# Designing a minibinder for a Breznakia DUF1307 protein

The target is a DUF1307 domain-containing protein from Breznakia.

Target sequence: MKKTIIGLLLCLILVGCSGSSNKTVCTFSKGSDSYEITITEDREKIGHVNYTITSVDEQYKDLKEDDVKSFETLMQQQVDGKKGIEIEVDAKDDALSITFKLDIQKLDTIPDVLLNSGKSLDELKVMTVKDFKKTLENEGATCK

Starting binder: MTEEERRKKEFREVLEEYKKVREKHGINERGAKILEELMERLIEDGGIAFFALSFLLSVMEDYIKILQ

Here is the predicted structure of the unmutated complex.
């Protein structure tokens, strides 16, 4: 076997370990609404959190691009001047999605989307992904 | 009363205040109505939805402050 084949095997092993060990996905669903929280690790601590809400309703079929952008602007105004928070709003067919993109280590205020966690900002920055996962499970999420 | 029902009641009280302020000031653009409707749905969902409700409250508080 050549060095290239050995190098590929080592890369596959490293990628597998990194990929499977640094991302946690938590979900919750009720009625026509679904929630997905994706948590990445940074040395066992929380790196990024993407909190997505998807709401399904027939009324959303009539949303135009300007309506979606107006709503996104409204939401974004709440995070203007804050570090580590971005918001996206998307609409497709009868589904409206809001995603909060959080860079936990960059945050300079506790994001309101996390206020119900019962943790301070300093606690969130040192919290492990394992502990944050358990917090979400206690609130009814299923995590993998 | 369960903890979830207590939280729902608290969020619903804030939602009713938002409705009053929005109506008092004639705010009818689609985004403001979507916020109100989404808040209602998330309150009924409970559980992990409560994490997002705190952010929606912040949006509503800013509206209330700007209009008052």
């Amino acid at each position: 076997m050549k060095k290239t084949i050995i190098g590929l095997l080592l890369c596959l092993i490293l990628v597998g370990c990194s990929g499977s060990s640094n991302k946690t996905v938590c979900t919750f669903s009720k009625g026509s609404d679904s929630y997905e929280i994706t948590i990445t690790e940074d040395r066992e601590k929380i790196g990024h959190v993407n909190y997505t809400i998807t709401s399904v309703d027939e009324q959303y079929k009539d949303l135009k691009e300007d309506d979606v952008k107006s709503f996104e602007t409204l939401m974004q105004q709440q995070v203007d001047g804050k570090k580590g928070i971005e918001i996206e709003v998307d609409a497709k067919d009868d589904a409206l999605s809001i995603t909060f993109k959080l860079d936990i280590q960059k945050l300079d205020t506790i994001p309101d989307v996390l206020l119900n966690s019962g943790k301070s900002l300093d606690e969130l920055k040192v919290m492990t992904v394992k502990d944050f996962k358990k917090t979400l499970e206690n609130e009814g999420a299923t995590c993998k | 009363m369960t903890e979830e029902e207590r939280r729902k009641k608290e969020f619903r009280e804030v939602l009713e205040e938002y409705k009053k302020v929005r109506e008092k000031h004639g705010i009818n653009e689609r985004g403001a109505k979507i916020l109100e409707e989404l808040m209602e749905r998330l309150i009924e969902d409970g559980g992990i939805a409560f994490f997002a409700l705190s952010f929606l409250l912040s949006v509503m508080e800013d509206y209330i402050k700007i209009l008052q």

All structures and binding effects here are computed rather than measured, so treat them as plausible estimates.

## Helix 3 and the loop before helix 2

Problem: What does D62L, near the end of binder helix 3, do to binding?

Solution: Predicted binding is about the same, and D62 stays. The aspartate hydrogen-bonds to target Q78, while leucine only rests against it, which suggests that this bond contributes little.

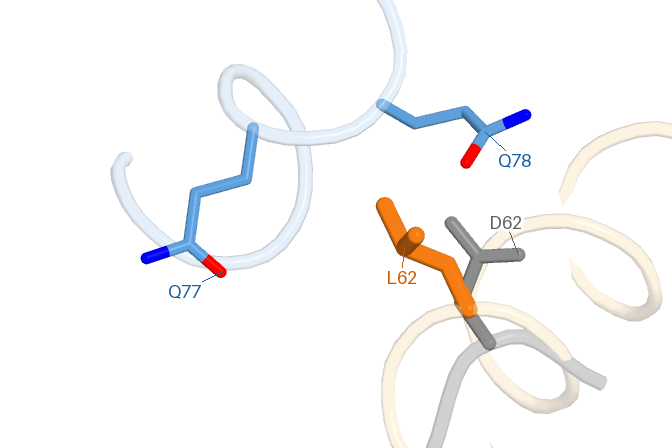
D62L, with the old side chain in gray, the new one in orange and target Q77 and Q78 in blue. Here and below, any dashes link polar atoms that lie close in one sampled model; the text follows the consensus of the predictions, so the two can differ.

Problem: How does N28K, in the binder loop before helix 2, fare?

Solution: This variant is predicted to bind more tightly and becomes the working design. Neither side chain makes a lasting contact with the target, and binder I48 loses touch with target L136, so the contacts do not explain the gain.

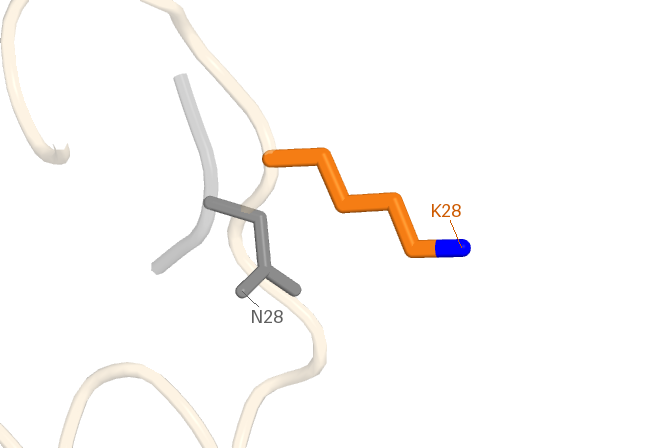
N28K, with no target residue near enough to be drawn.

## Helix 2, the following loop and helix 3

Problem: R41N puts a shorter, neutral side chain in binder helix 2. What follows?

Solution: The result is a predicted gain, and N41 is carried forward. Arginine forms salt bridges with target D33 and D57 and hydrogen bonds with target S55 and the V56 backbone. Asparagine instead hydrogen-bonds to target D57 and Y60.

Further along the helix, the binder G31 backbone gains a hydrogen bond to target S70, binder I34 meets target D67, and binder E37 trades its hydrogen bond to target Q59 for simple packing. A compact amide may let the whole helix settle more comfortably, outweighing the lost salt bridges.

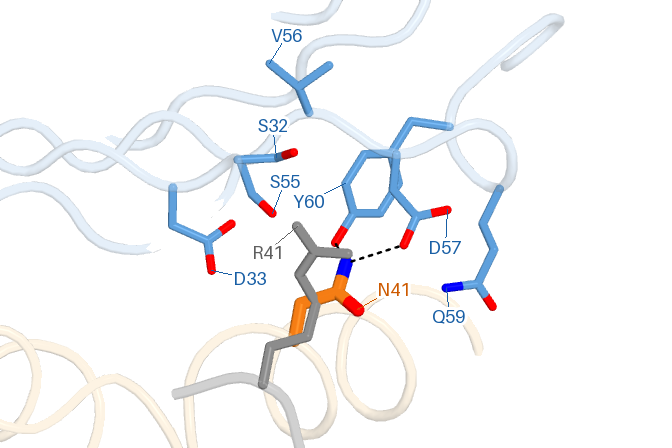
R41N among target residues including D33, S55, D57 and Y60.

Problem: What happens with methionine at the same binder position, N41M?

Solution: The variant is predicted to bind more weakly, so N41 remains. Methionine touches target D57 but cannot reproduce the amide's hydrogen bonds to D57 and Y60, and binder L38 parts from target L96. This polar patch seems a poor home for a hydrophobic side chain.

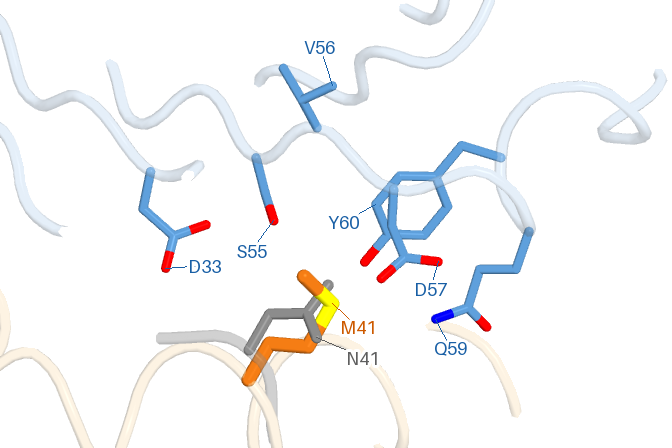
N41M near target D33, S55, D57 and Y60.

Problem: D45H removes a negative charge from the loop between binder helices 2 and 3. What is the effect?

Solution: It brings a predicted loss, and D45 is retained. Both residues lie against target K30, D33 and Y35 and hydrogen-bond to Y35. Histidine removes the like-charge pairing with target D33, but binder N41 loses its bonds to target D57 and Y60. The aspartate's charge may be useful beside the positive target K30.

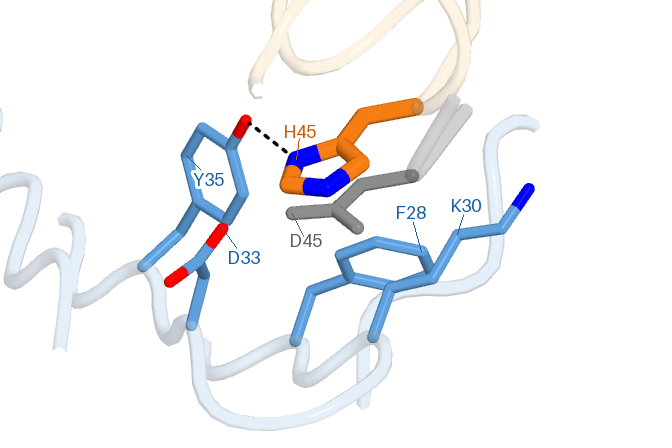
D45H with target F28, K30, D33 and Y35.

Problem: How does binder helix 3 respond to V59Y?

Solution: Predicted binding is far weaker, and the working design keeps V59. Valine sits against target L74 and Q78, whereas tyrosine contacts M75 and Q78. Binder F55 also loses target V79, and binder I48 loses target A141. The large ring probably disturbs how this helix is seated.

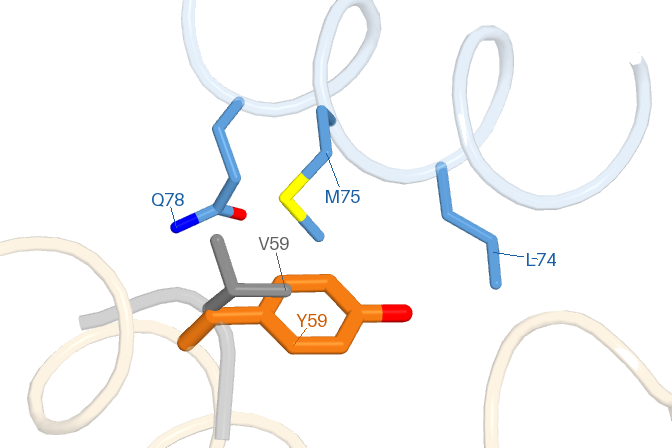
V59Y beside target L74, M75 and Q78.

Problem: Back in binder helix 2, what comes of N41S?

Solution: There is no clear change in predicted binding, so N41 stays. Serine hydrogen-bonds to target D33 in place of D57 and Y60, while other contacts come and go. Taken with arginine and methionine, this suggests that the position suits a small polar residue, with some freedom in its partners.

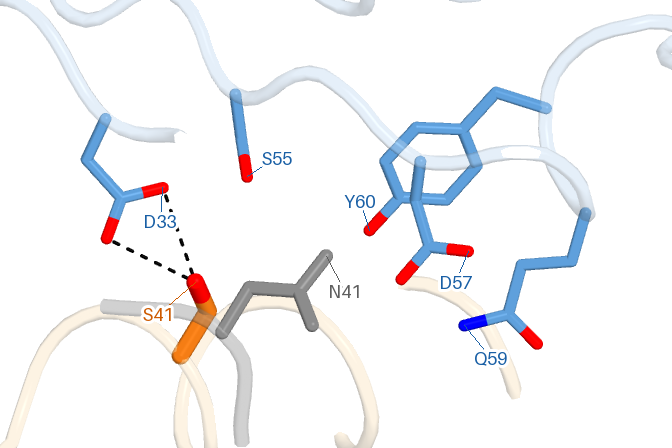
N41S with target D33, S55, D57, Q59 and Y60.

Problem: L42N makes the next residue of binder helix 2 polar. How does this variant do?

Solution: It shows a large predicted loss and is set aside. Leucine nestles against target D33 and I53, but asparagine finds no stable partner. The binder shifts on the target, breaking the contacts of binder E37, L38 and N41 with target Q59, I98 and D57, respectively. The two side chains are similar in size, so leucine's hydrophobic character probably helps hold the helix in place.

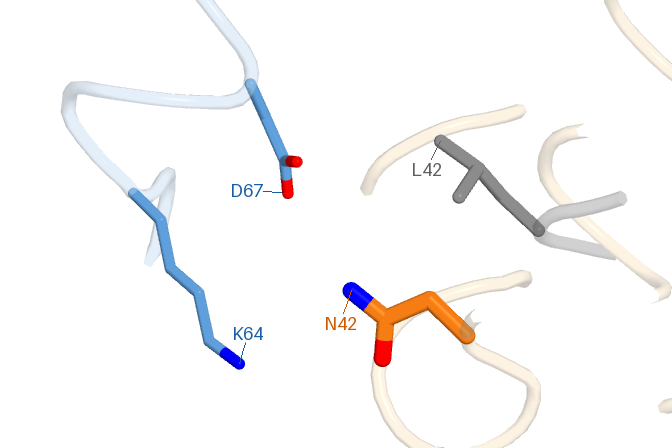
L42N, with the old binder overlaid on the new pose and target K64 and D67 drawn.

## Helix ends and the connecting loop

Problem: What does G47P do at the start of binder helix 3?

Solution: The variant is predicted to bind more tightly, and P47 joins the working design. Glycine only grazes target F28 and E139, while proline rests against E139. The binder E44 backbone gains a hydrogen bond to target K30, and binder F51 exchanges target N116 and L136 for F100 and L102.

Proline often suits the first turn of a helix, where it restricts the backbone without breaking helical hydrogen bonds. That stiffening, the more hydrophobic setting of F51, or both may account for the gain.

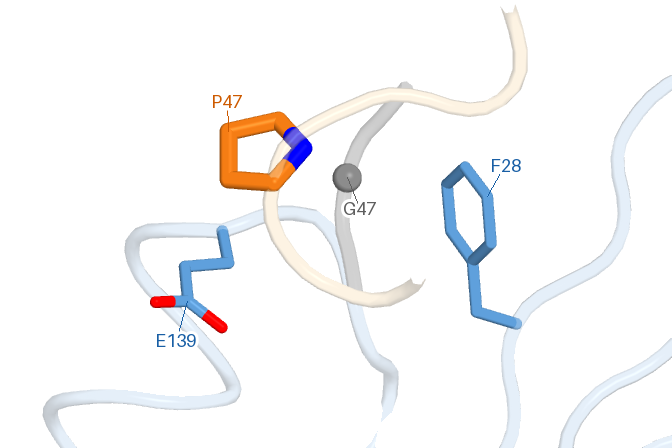
G47P next to target F28 and E139.

Problem: What about proline near the start of binder helix 1, with E3P?

Solution: Predicted binding is essentially unchanged, and E3 remains. Neither residue holds a contact with the target, and a new contact between binder E29 and target S70 brings no evident benefit.

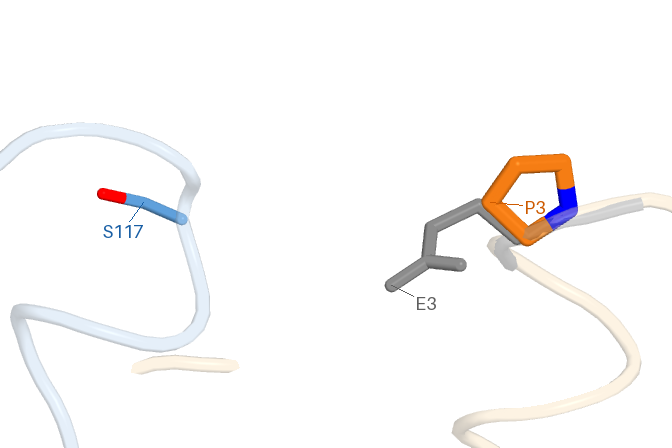
E3P with target S117.

Problem: D45Q places a neutral amide in the binder loop after helix 2. What results?

Solution: The variant is predicted to bind much more weakly, so D45 stays. Glutamine keeps the contacts with target K30, D33 and Y35, including the hydrogen bond to Y35, and adds a bond to the K30 backbone. Elsewhere, binder L38 loses target L96.

These contacts hardly explain so large a loss. Both histidine and glutamine give up the negative charge, so attraction to target K30 may matter more than repulsion from target D33. Aspartate's compact shape could also suit the loop.

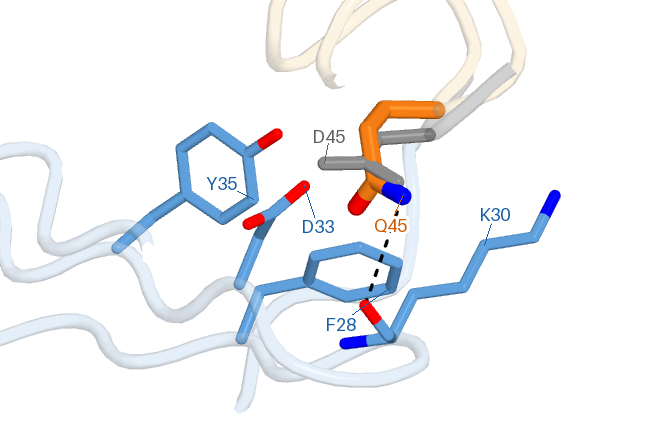
D45Q among target F28, K30, D33 and Y35.

Problem: How does A32P, early in binder helix 2, compare with the working design?

Solution: The two are about level in predicted binding, and A32 is kept. Alanine only brushes target L74 and proline meets it more fully, but binder L38 loses target F71. These changes may offset each other.

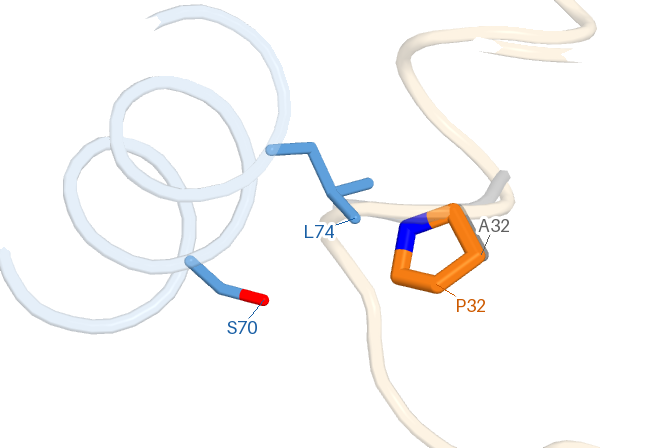
A32P near target S70 and L74.

## Along the face of helix 3

Problem: A52D introduces a charge into binder helix 3. What is the outcome?

Solution: A large predicted loss follows, and the mutation is dropped. Like alanine, aspartate lies against target Y51 and I53, but these neighbours offer no countercharge, so stripping water from the carboxylate is probably costly. Helix 2 is affected too: binder R30 loses target L63 and the Q59 backbone, and binder N41 loses a hydrogen bond it now makes to target S55.

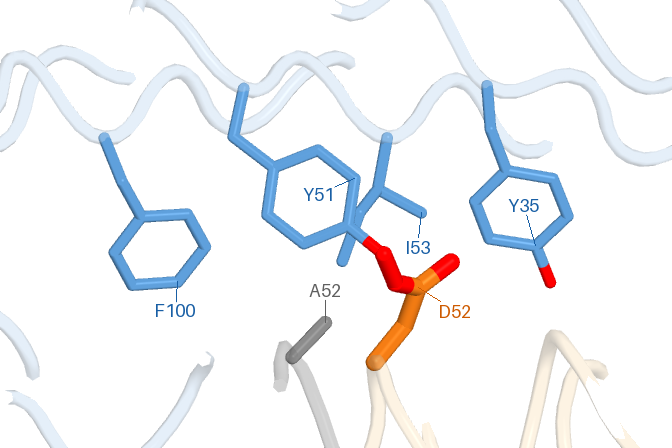
A52D with target Y35, Y51, I53 and F100.

Problem: Toward the far end of the same binder helix, what does D62S change?

Solution: Predicted binding holds steady, and the working design keeps D62. Serine preserves the hydrogen bond to target Q78. Since leucine does about as well without it, neither the bond nor the charge appears essential.

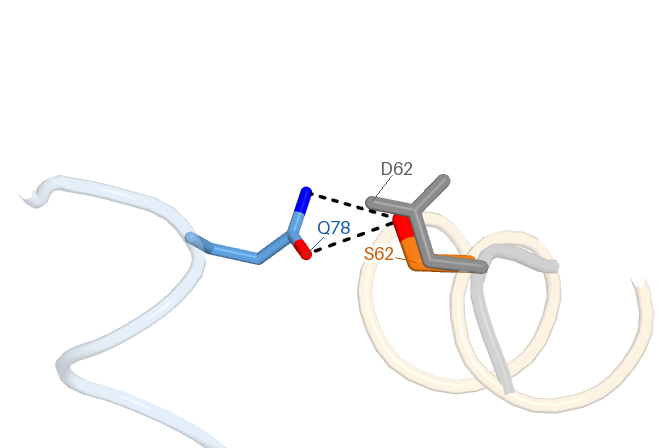
D62S beside target Q78.

Problem: F51W enlarges an aromatic residue in binder helix 3. How does it fare?

Solution: This variant is predicted to bind more weakly, so F51 remains. Phenylalanine fits among target Y51, F100, L102 and L114. Tryptophan keeps Y51 and L114 but leaves F100 and L102 for target S117, F132, L136 and E139, hydrogen-bonding to the last. Binder L38 and I48 also lose target L96 and I37, respectively. The larger ring seems unable to occupy the same hydrophobic niche, and its wider reach does not compensate.

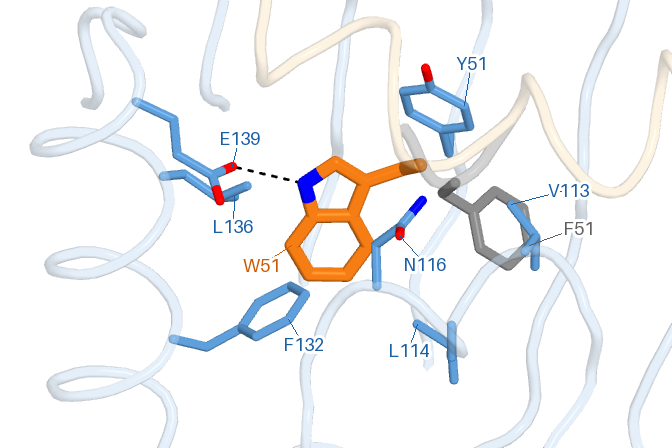
F51W among target residues including Y51, L114, F132, L136 and E139.

Problem: What does A52I, a larger hydrophobic residue in binder helix 3, do?

Solution: It makes little difference to predicted binding, and A52 stays. Isoleucine keeps target Y51 and I53 and also reaches F100, while binder L38 loses target F71. There is apparently room here, which points to charge rather than size as the trouble with aspartate.

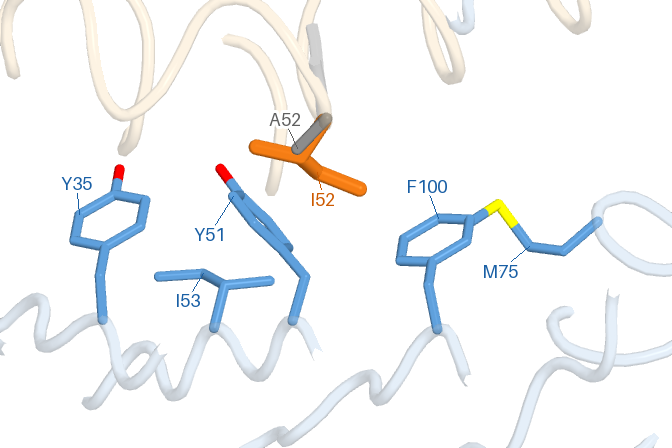
A52I with target Y35, Y51, I53, M75 and F100.

## The whole interface

The best design carries N28K, R41N and G47P. It is predicted to bind far more tightly than the starting binder, and its interface is modelled with confidence.

Final binder: MTEEERRKKEFREVLEEYKKVREKHGIKERGAKILEELMENLIEDGPIAFFALSFLLSVMEDYIKILQ

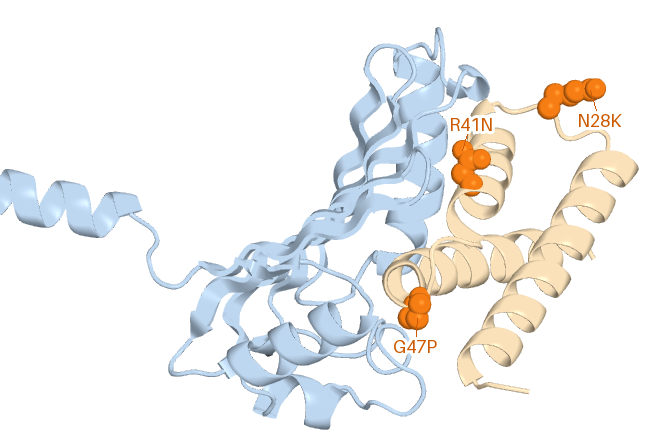
The final complex, with the target in pale blue, the binder in pale orange and side chains that differ from the start as orange spheres.

The predictions favor a hydrophobic face built from binder helices 2 and 3. On helix 2, they favor leucine at 42, against target I53. On helix 3, they favor proline at 47, phenylalanine over tryptophan at 51, a nonpolar residue such as alanine or isoleucine at 52, and compact valine at 59. Binder I34, L35, L38, I48, F55 and L56 also line this face, though no variant tests them.

At the polar contacts, the predictions favor a short hydrogen-bonding residue at binder position 41, either asparagine or serine, and aspartate at 45, beside target K30 and Y35. Lysine is favored at binder position 28 for no visible reason, while positions 3, 32 and 62 tolerate the mutations tried.

The choices to avoid in the binder are a polar residue at 42, a negative charge at 52, bulkier rings at 51 or 59, long side chains at 41, and replacing D45 merely because a like charge lies nearby.